# A helical minibinder against a Collierbacteria TIR protein

A bulky tryptophan marks one edge of a leucine-rich site on the target, a TIR protein from Candidatus Collierbacteria. The binder is a 79-residue minibinder with three helices. All structures and binding outcomes here come from computation, and none has been measured in an experiment.

Target sequence: MTNSGLILRNATSALHGKKVVNLRVAFVVAEFDRDVSDQLIWLFRENGIKCWTERDILPGSNHFGAIRRAYKEADFILVFLSKASVARSGEYQKYINLAIDASDEMPEGGIKLIPICLEQCEVPFSLQKFYSVAATQPDALLRLVLAWAKEWQRRHGADDWPDVVYQSVWE

Starting binder: MREKLKKLISKATKKAKKAFKKVRKEHPDDEDAFLEAFSDVLSEVVEENEVSEEEKPIILAGLALRVFSIFFNYYERNR

This is the structural model for those sequences.
Amino acid sequence: MTNSGLILRNATSALHGKKVVNLRVAFVVAEFDRDVSDQLIWLFRENGIKCWTERDILPGSNHFGAIRRAYKEADFILVFLSKASVARSGEYQKYINLAIDASDEMPEGGIKLIPICLEQCEVPFSLQKFYSVAATQPDALLRLVLAWAKEWQRRHGADDWPDVVYQSVWE
Amino acid sequence: MREKLKKLISKATKKAKKAFKKVRKEHPDDEDAFLEAFSDVLSEVVEENEVSEEEKPIILAGLALRVFSIFFNYYERNR
């Protein structure tokens, strides 16, 4: 069995109803892209992926502290980019910076933050060090899930998705 | 969008079953052949049904998730 075949099997197991894995994915999204990201979150949740956004933060809590914790505990962070979002500043940029901080805590070569281009746009300088995925390409989700499976295998061993996930703020 | 996605999922399901069945018979252990068939199915559905650039991220994600489950039936279940 080739390395590609093992990774594909793990990716399929993670997404196909036989999984016991709580894959946790944080979404970093500008307001202009919220309608698209909400539909993607719906699709991911229908397939057993735990999705987190800043709207899950309880009223009155430490806003940026909660975001920092969620990004640290996430298995992966998706940063969504569009022509509208790359021209923005403010909270979206602060969320990106927190996501980069969480990703920088990974070992060399580890994968956590993945930029997702919703359309052709100029990737911001701070994100150019990350390999991005073009959401309009037919193999976009396949490439994303294969990267997730490969990284998960690196973190937890060659052959298994973990059956047990520690409780976190994601519940 | 969800009604359009449902219609396209039906088309992708038919194409994926046919494509993966053929690959399994002709190239049963060739992961690259299955990955190519996966991409071809999604590309064909998008091109044949005039999916706009704005729609592509959602449509492709929804199709890919469904085709993944079909892939499991033809690639993983019989290994």

That tryptophan is target W42, and binder R2 on helix 1 leans against it. Helix 2 rests on target P138 and L142. Helix 3 runs from target A135 and T136 across a hydrophobic surface that includes L40, L43, F44 and L141. Each step makes replacements in the binder and is compared with the baseline, the best design up to that point.

## The contact faces of helices 2 and 3

Step 1, S39A, is a predicted loss, and the starting design remains the baseline. On helix 2, serine and alanine both only graze target P138 and D139. The binder settles differently, but the local contacts do not explain the loss.

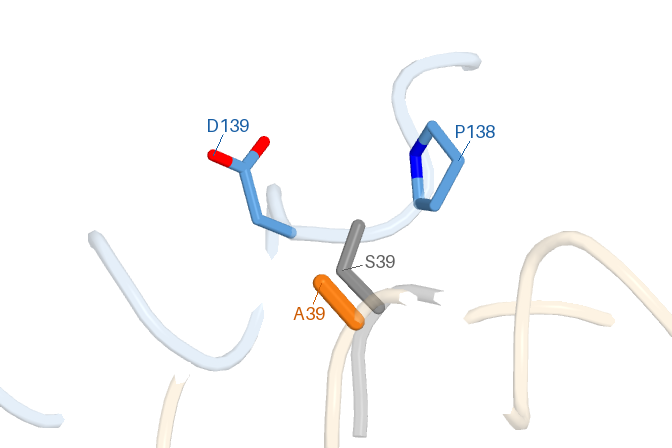
S39A beside target P138 and D139, with the old side chain in gray, the new one in orange and target residues in blue. Only one of the repeated predictions is pictured each time, with dashes for its possible hydrogen bonds; the text counts only contacts that most of the models share.

With L65F in step 2, the modelled interaction gets stronger. The leucine on helix 3 lies against target L43, F44 and N47. Phenylalanine keeps those neighbours and, as the binder repositions, also reaches L15, I49 and L141. The broader ring probably fills this mostly hydrophobic hollow more completely. F65 enters the baseline.

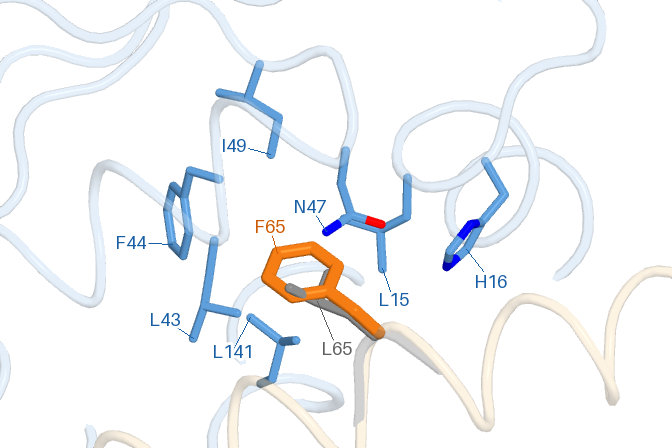
L65F among target L15, L43, F44, N47, I49 and L141.

Step 3 combines S39A/I58V/R77K for a predicted gain, and all three are carried forward. At position 58 on helix 3, isoleucine touches target V36 and Q39, whereas the shorter valine touches Q39 and L40. Position 39 still only skims the target, and neither arginine nor lysine at 77 has a lasting partner. The valine is a plausible contributor, but the credit cannot be divided.

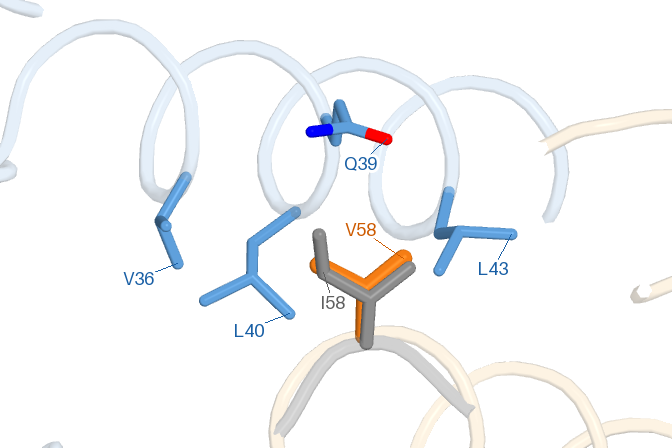
I58V with target V36, Q39, L40 and L43.

In step 4, F38L/L42F/E76N makes the modelled interaction much weaker and is set aside. On helix 2, the smaller residue at 38 still meets target L142, while the larger one at 42 adds L142 to its contact with P138. Near the end of helix 3, the neutral asparagine gives up the salt bridge from binder E76 to target R9. The binder moves, and its E31 exchanges hydrogen bonds to target S4 and G5 for a salt bridge to K150. Any of the replacements could be responsible.

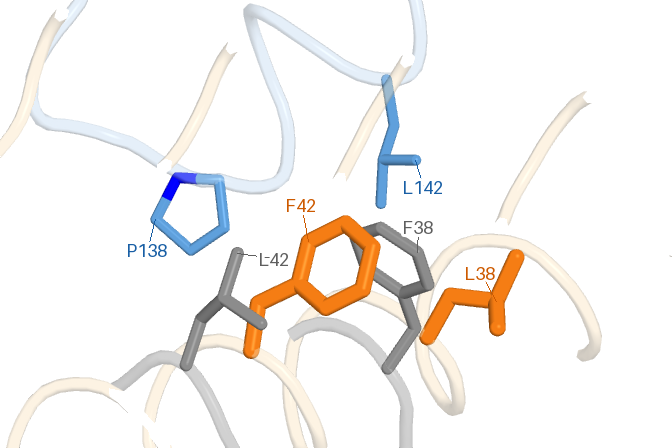
L42F and F38L next to target P138 and L142.

## The binder's ends and the middle of helix 3

N78G, in step 5, leaves the modelled interaction essentially unchanged and is not kept. Neither residue at this end of helix 3 makes steady contact with the target, so removing the side chain presumably costs the interface little.

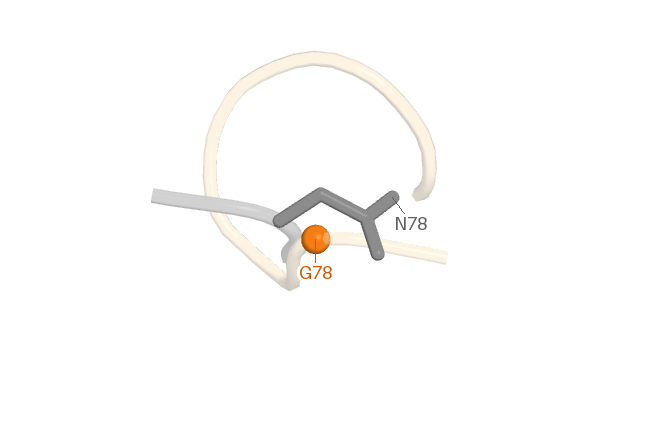
N78G, with no target residue close enough to be drawn.

Step 6, K7R, brings neither a predicted gain nor a loss. This helix 1 position keeps its positive charge and stays clear of the target. The baseline retains lysine.

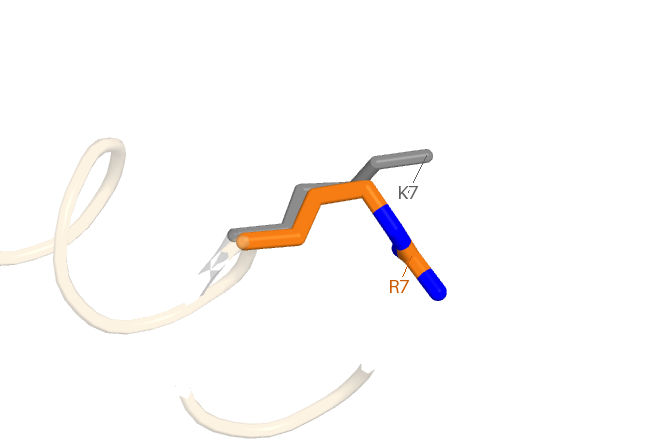
K7R, with no target residue near enough to appear.

For I9K/E55D/A61F in step 7, the modelled interaction holds about level, so the baseline stands. Binder positions 9 and 55 lack stable target contacts before and after. On helix 3, A61 only brushes target L40, L43 and L141, while the phenylalanine sits firmly against L40, F44, A135, A140 and L141. The ring suits these nonpolar neighbours, yet the added contact brings no net benefit in this combination.

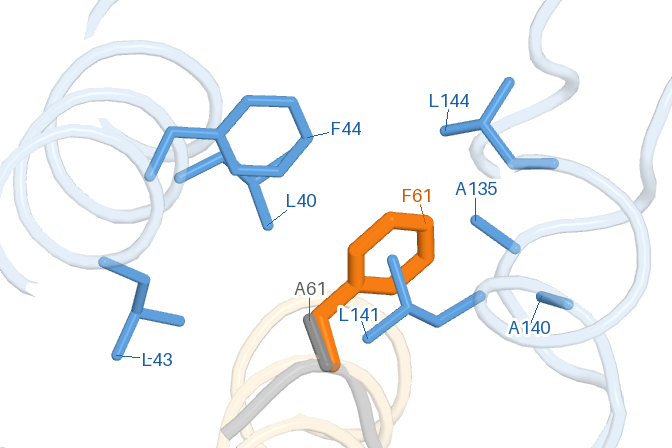
A61F surrounded by target L40, F44, A135, A140, L141 and L144.

## Around the target's P138 loop and F44 hollow

Step 8 tests L42F alone and gives a large predicted loss. The leucine rests on target P138, but with phenylalanine the binder can no longer be placed reliably. The ring may be too bulky for the space beside the proline. That would also fit step 4, which contains the same replacement. L42 stays.

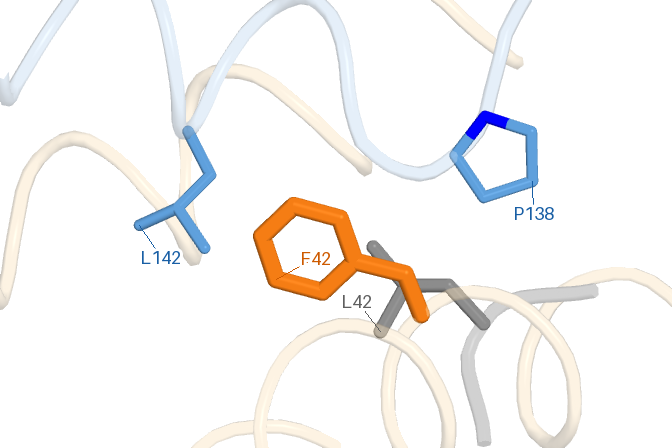
L42F near target P138 and L142.

The modelled interaction weakens sharply in step 9, with E53H/K56Y/F65L, which is dropped. In the baseline, binder E53 grazes target T136 and K56 lies against it. F65 fills its hollow and makes a backbone hydrogen bond with target H16. The variant has no dependable binding position from which to read new contacts. Undoing step 2 probably hurts, though the two replacements near T136 may contribute.

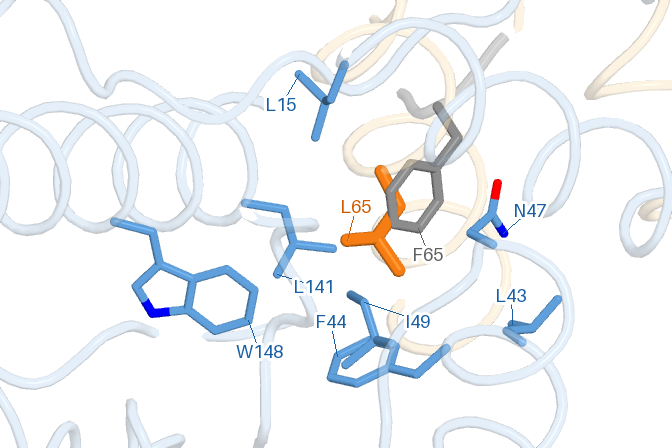
F65L with target L15, L43, F44, N47, I49 and L141.

S69L in step 10 produces a large predicted loss and is not adopted. The serine on helix 3 touches target H16 and shares a backbone hydrogen bond with it, while leucine finds no steady partner. Binder F68 also loses target L141, and binder F71 loses T12. A large nonpolar side chain seems to fit poorly beside the histidine, unsettling this stretch of helix.

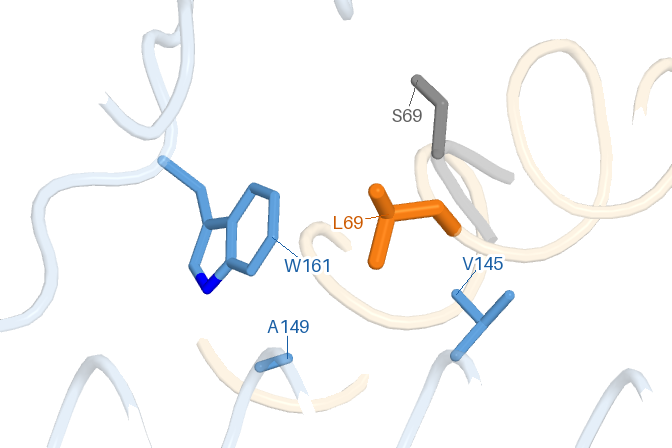
S69L, with the old binder laid onto the new pose and target V145, A149 and W161 drawn.

Step 11, R2K/L5Q/R66Q, leaves the modelled interaction far weaker, and the baseline is unchanged. Beforehand, binder R2 lies on target W42, L5 brushes target L43, and R66 has no regular partner. Afterwards the binder's placement is too uncertain to interpret. Lysine lacks the flat guanidinium group that can stack on tryptophan, and glutamine at 5 could disturb the binder's own packing, but neither idea is tested separately.

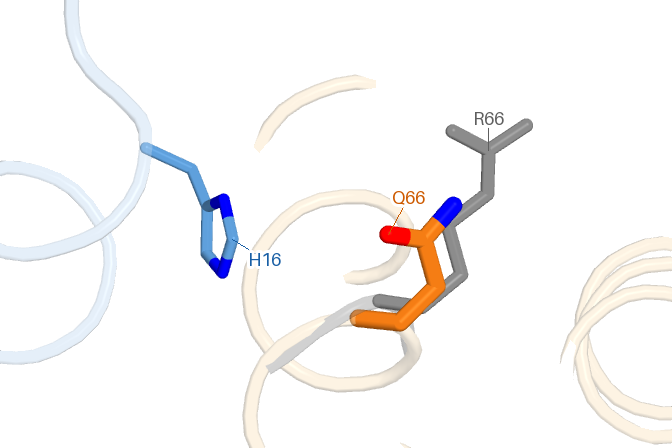
R66Q near target H16, with the variant laid onto the earlier design's pose.

A heavy predicted loss follows R2K/P57N/F65W in step 12, and none of these is kept. The replacements alter the contact with target W42, the proline's seat on target L118, A135 and T136, and the ring beside target F44. No trustworthy arrangement of the complex emerges. Tryptophan may overfill the hollow and asparagine may be too polar for the proline's seat, but the causes cannot be separated.

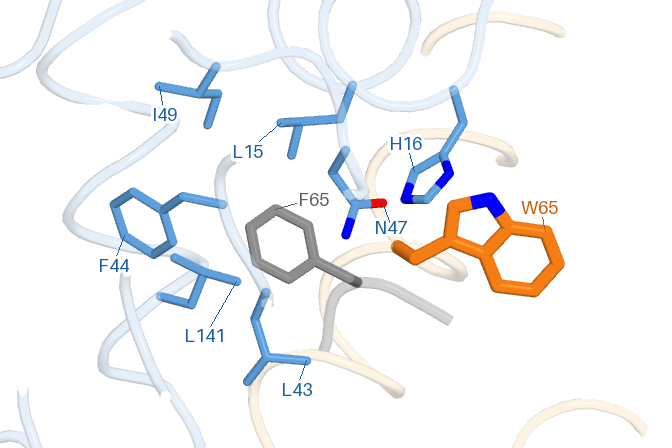
F65W among target L15, H16, L43, F44, N47, I49 and L141, with the variant laid onto the earlier design's pose.

In step 13, P57V alone makes the modelled interaction much weaker, so proline stays. Valine preserves the contacts with target L118 and A135 but loses T136. As the binder shifts, its V58 lets go of target L40, L60 leaves Q137, and E31 loses its hydrogen bond to S4. Both side chains are small and nonpolar, which suggests that proline's shape or its rigid backbone sets the approach of helix 3.

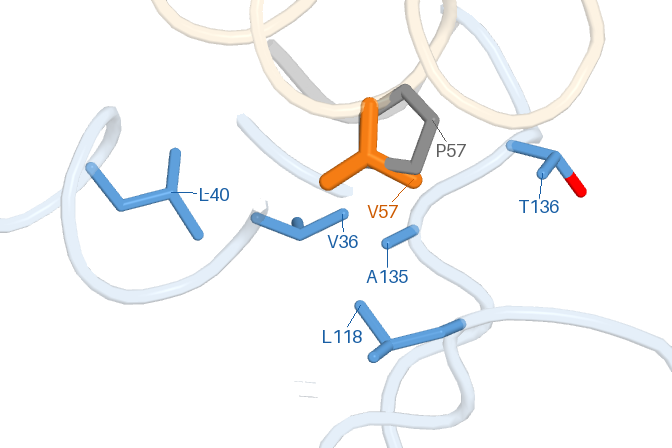
P57V with target V36, L40, L118, A135 and T136.

## Along the target's first helix

Step 14 joins E31D/A39V/L60I, for a large predicted loss that leaves the baseline in place. On helix 2, E31 hydrogen-bonds to target T2, S4 and the backbone of G5. The shorter aspartate loses these bonds and forms a salt bridge with R9. Valine at 39 remains marginal. Isoleucine at 60 keeps target T136 but loses Q137 and P138, and binder F65, F68 and F71 each shed contact too. Reduced reach at 31 or altered branching at 60 could be involved.

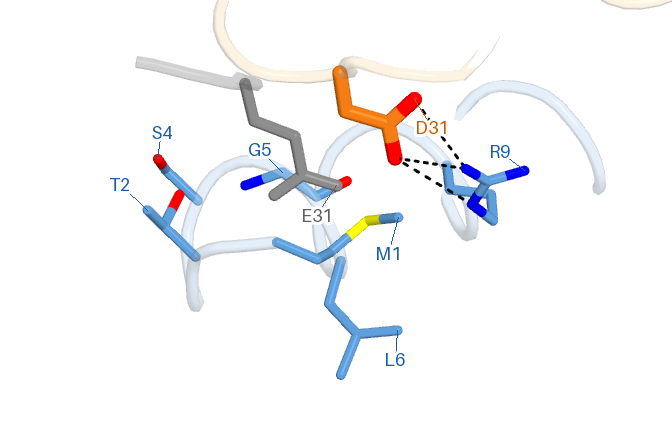
E31D beside target T2, S4, G5 and R9.

F68W in step 15 makes no appreciable difference to the modelled interaction and is not retained. The phenylalanine on helix 3 touches target T12, L15, L141, L142 and V145. Tryptophan gives up L141, adds A11 and L146, and hydrogen-bonds to T12. The site evidently has room for a larger ring without rewarding it.

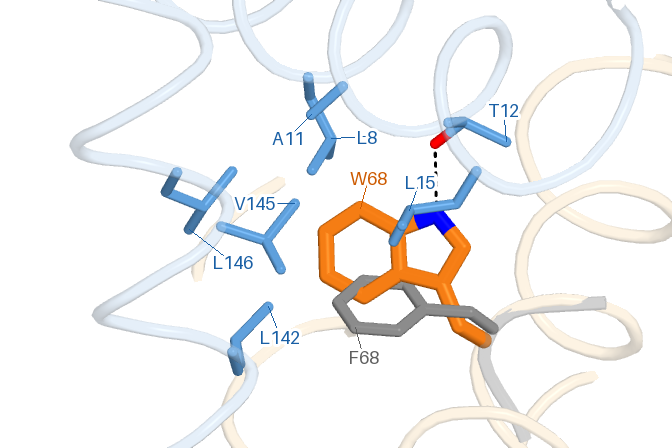
F68W with target A11, T12, L15, L142, V145 and L146.

After S69T in step 16, the modelled interaction is about the same, and the baseline keeps serine. Threonine stays against target H16, although the backbone hydrogen bond disappears. Taken with step 10, this suggests that a small polar side chain matters more here than that particular bond.

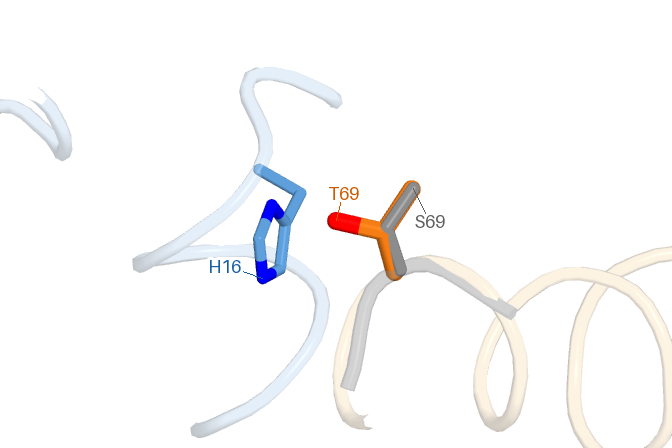
S69T next to target H16.

The modelled interaction gets stronger with I9K/A61F/F68V in step 17, and this becomes the baseline. Binder K9 now just reaches target E46, which the isoleucine did not. F61 again fills the space that alanine left open by target L40, F44, A135, A140 and L141, this time also meeting L144. Valine at 68 keeps target T12 and L15 but releases L141, L142 and V145. Binder E31 trades its hydrogen bonds to target S4 and G5 for a salt bridge to R9, and binder L35 leaves target L8.

Compared with step 7, this variant has F68V and lacks E55D. Perhaps less bulk at 68 lets the ring at 61 seat better, since the baseline's F68 and the new F61 would both occupy space beside target L141. No variant tests F68V alone.

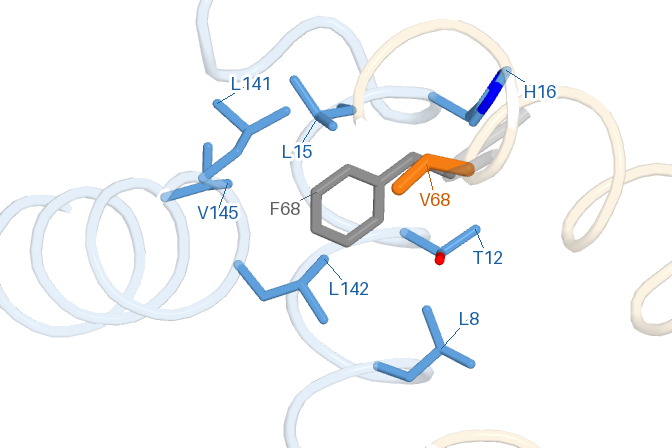
F68V with target L8, T12, L15, H16, L141, L142 and V145.

Step 18, F38L, is a predicted loss, so phenylalanine stays. The ring on helix 2 spans target L8 and L142, whereas leucine holds neither. Binder L35 picks up both, and E31 moves against L8 while losing its salt bridge to R9. The smaller side chain probably lacks the reach to fill this hydrophobic gap.

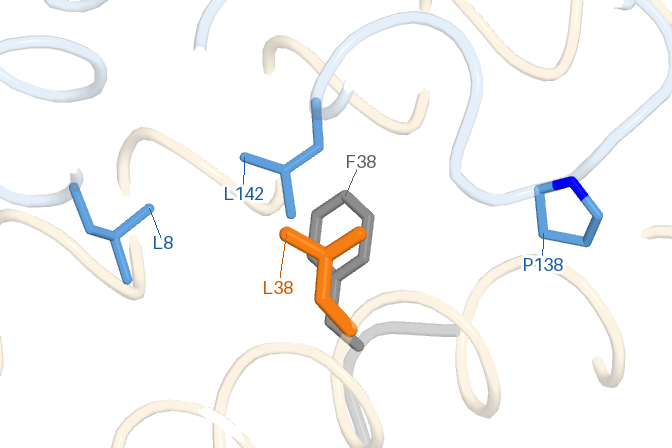
F38L near target L8, P138 and L142.

## What the target wants from a binder

The best design overall comes from step 17 and carries I9K/S39A/I58V/A61F/L65F/F68V/R77K. Its interface is modelled with confidence, and its predicted interaction is much stronger than that of the starting binder.

Final binder: MREKLKKLKSKATKKAKKAFKKVRKEHPDDEDAFLEAFADVLSEVVEENEVSEEEKPVILFGLAFRVVSIFFNYYEKNR

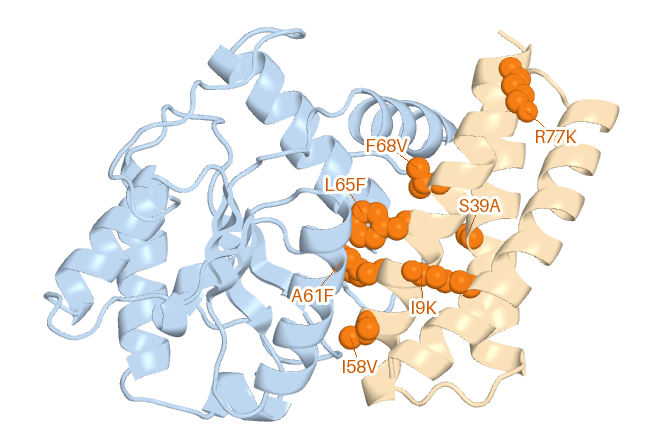
The whole final complex, with the target in pale blue, the binder in pale orange and side chains that differ from the start as orange spheres.

The predictions favor a hydrophobic face on helix 3 with bulk in particular places. Phenylalanine at binder position 65, against target L15, F44, N47 and L141, has the most direct support. Phenylalanine at 61 and valine at 68 are favored as part of a combination, as is valine at 58. Proline at 57 suits the target's L118, A135 and T136, and a small polar residue at 69 suits H16.

On helix 2, the predictions favor phenylalanine at 38 between target L8 and L142, and leucine at 42 against P138. At the rim, the best design keeps binder R2 on target W42, E31 paired with target R9, and L60 on target T136 and Q137, although these positions are only ever changed alongside others.

The clearest replacements to avoid are L42F, P57V and S69L, followed by F38L. Conservative or trimming changes away from the target, at binder positions 7 and 78, make little difference, and extra contact alone, as with tryptophan at 68, does not ensure a predicted gain.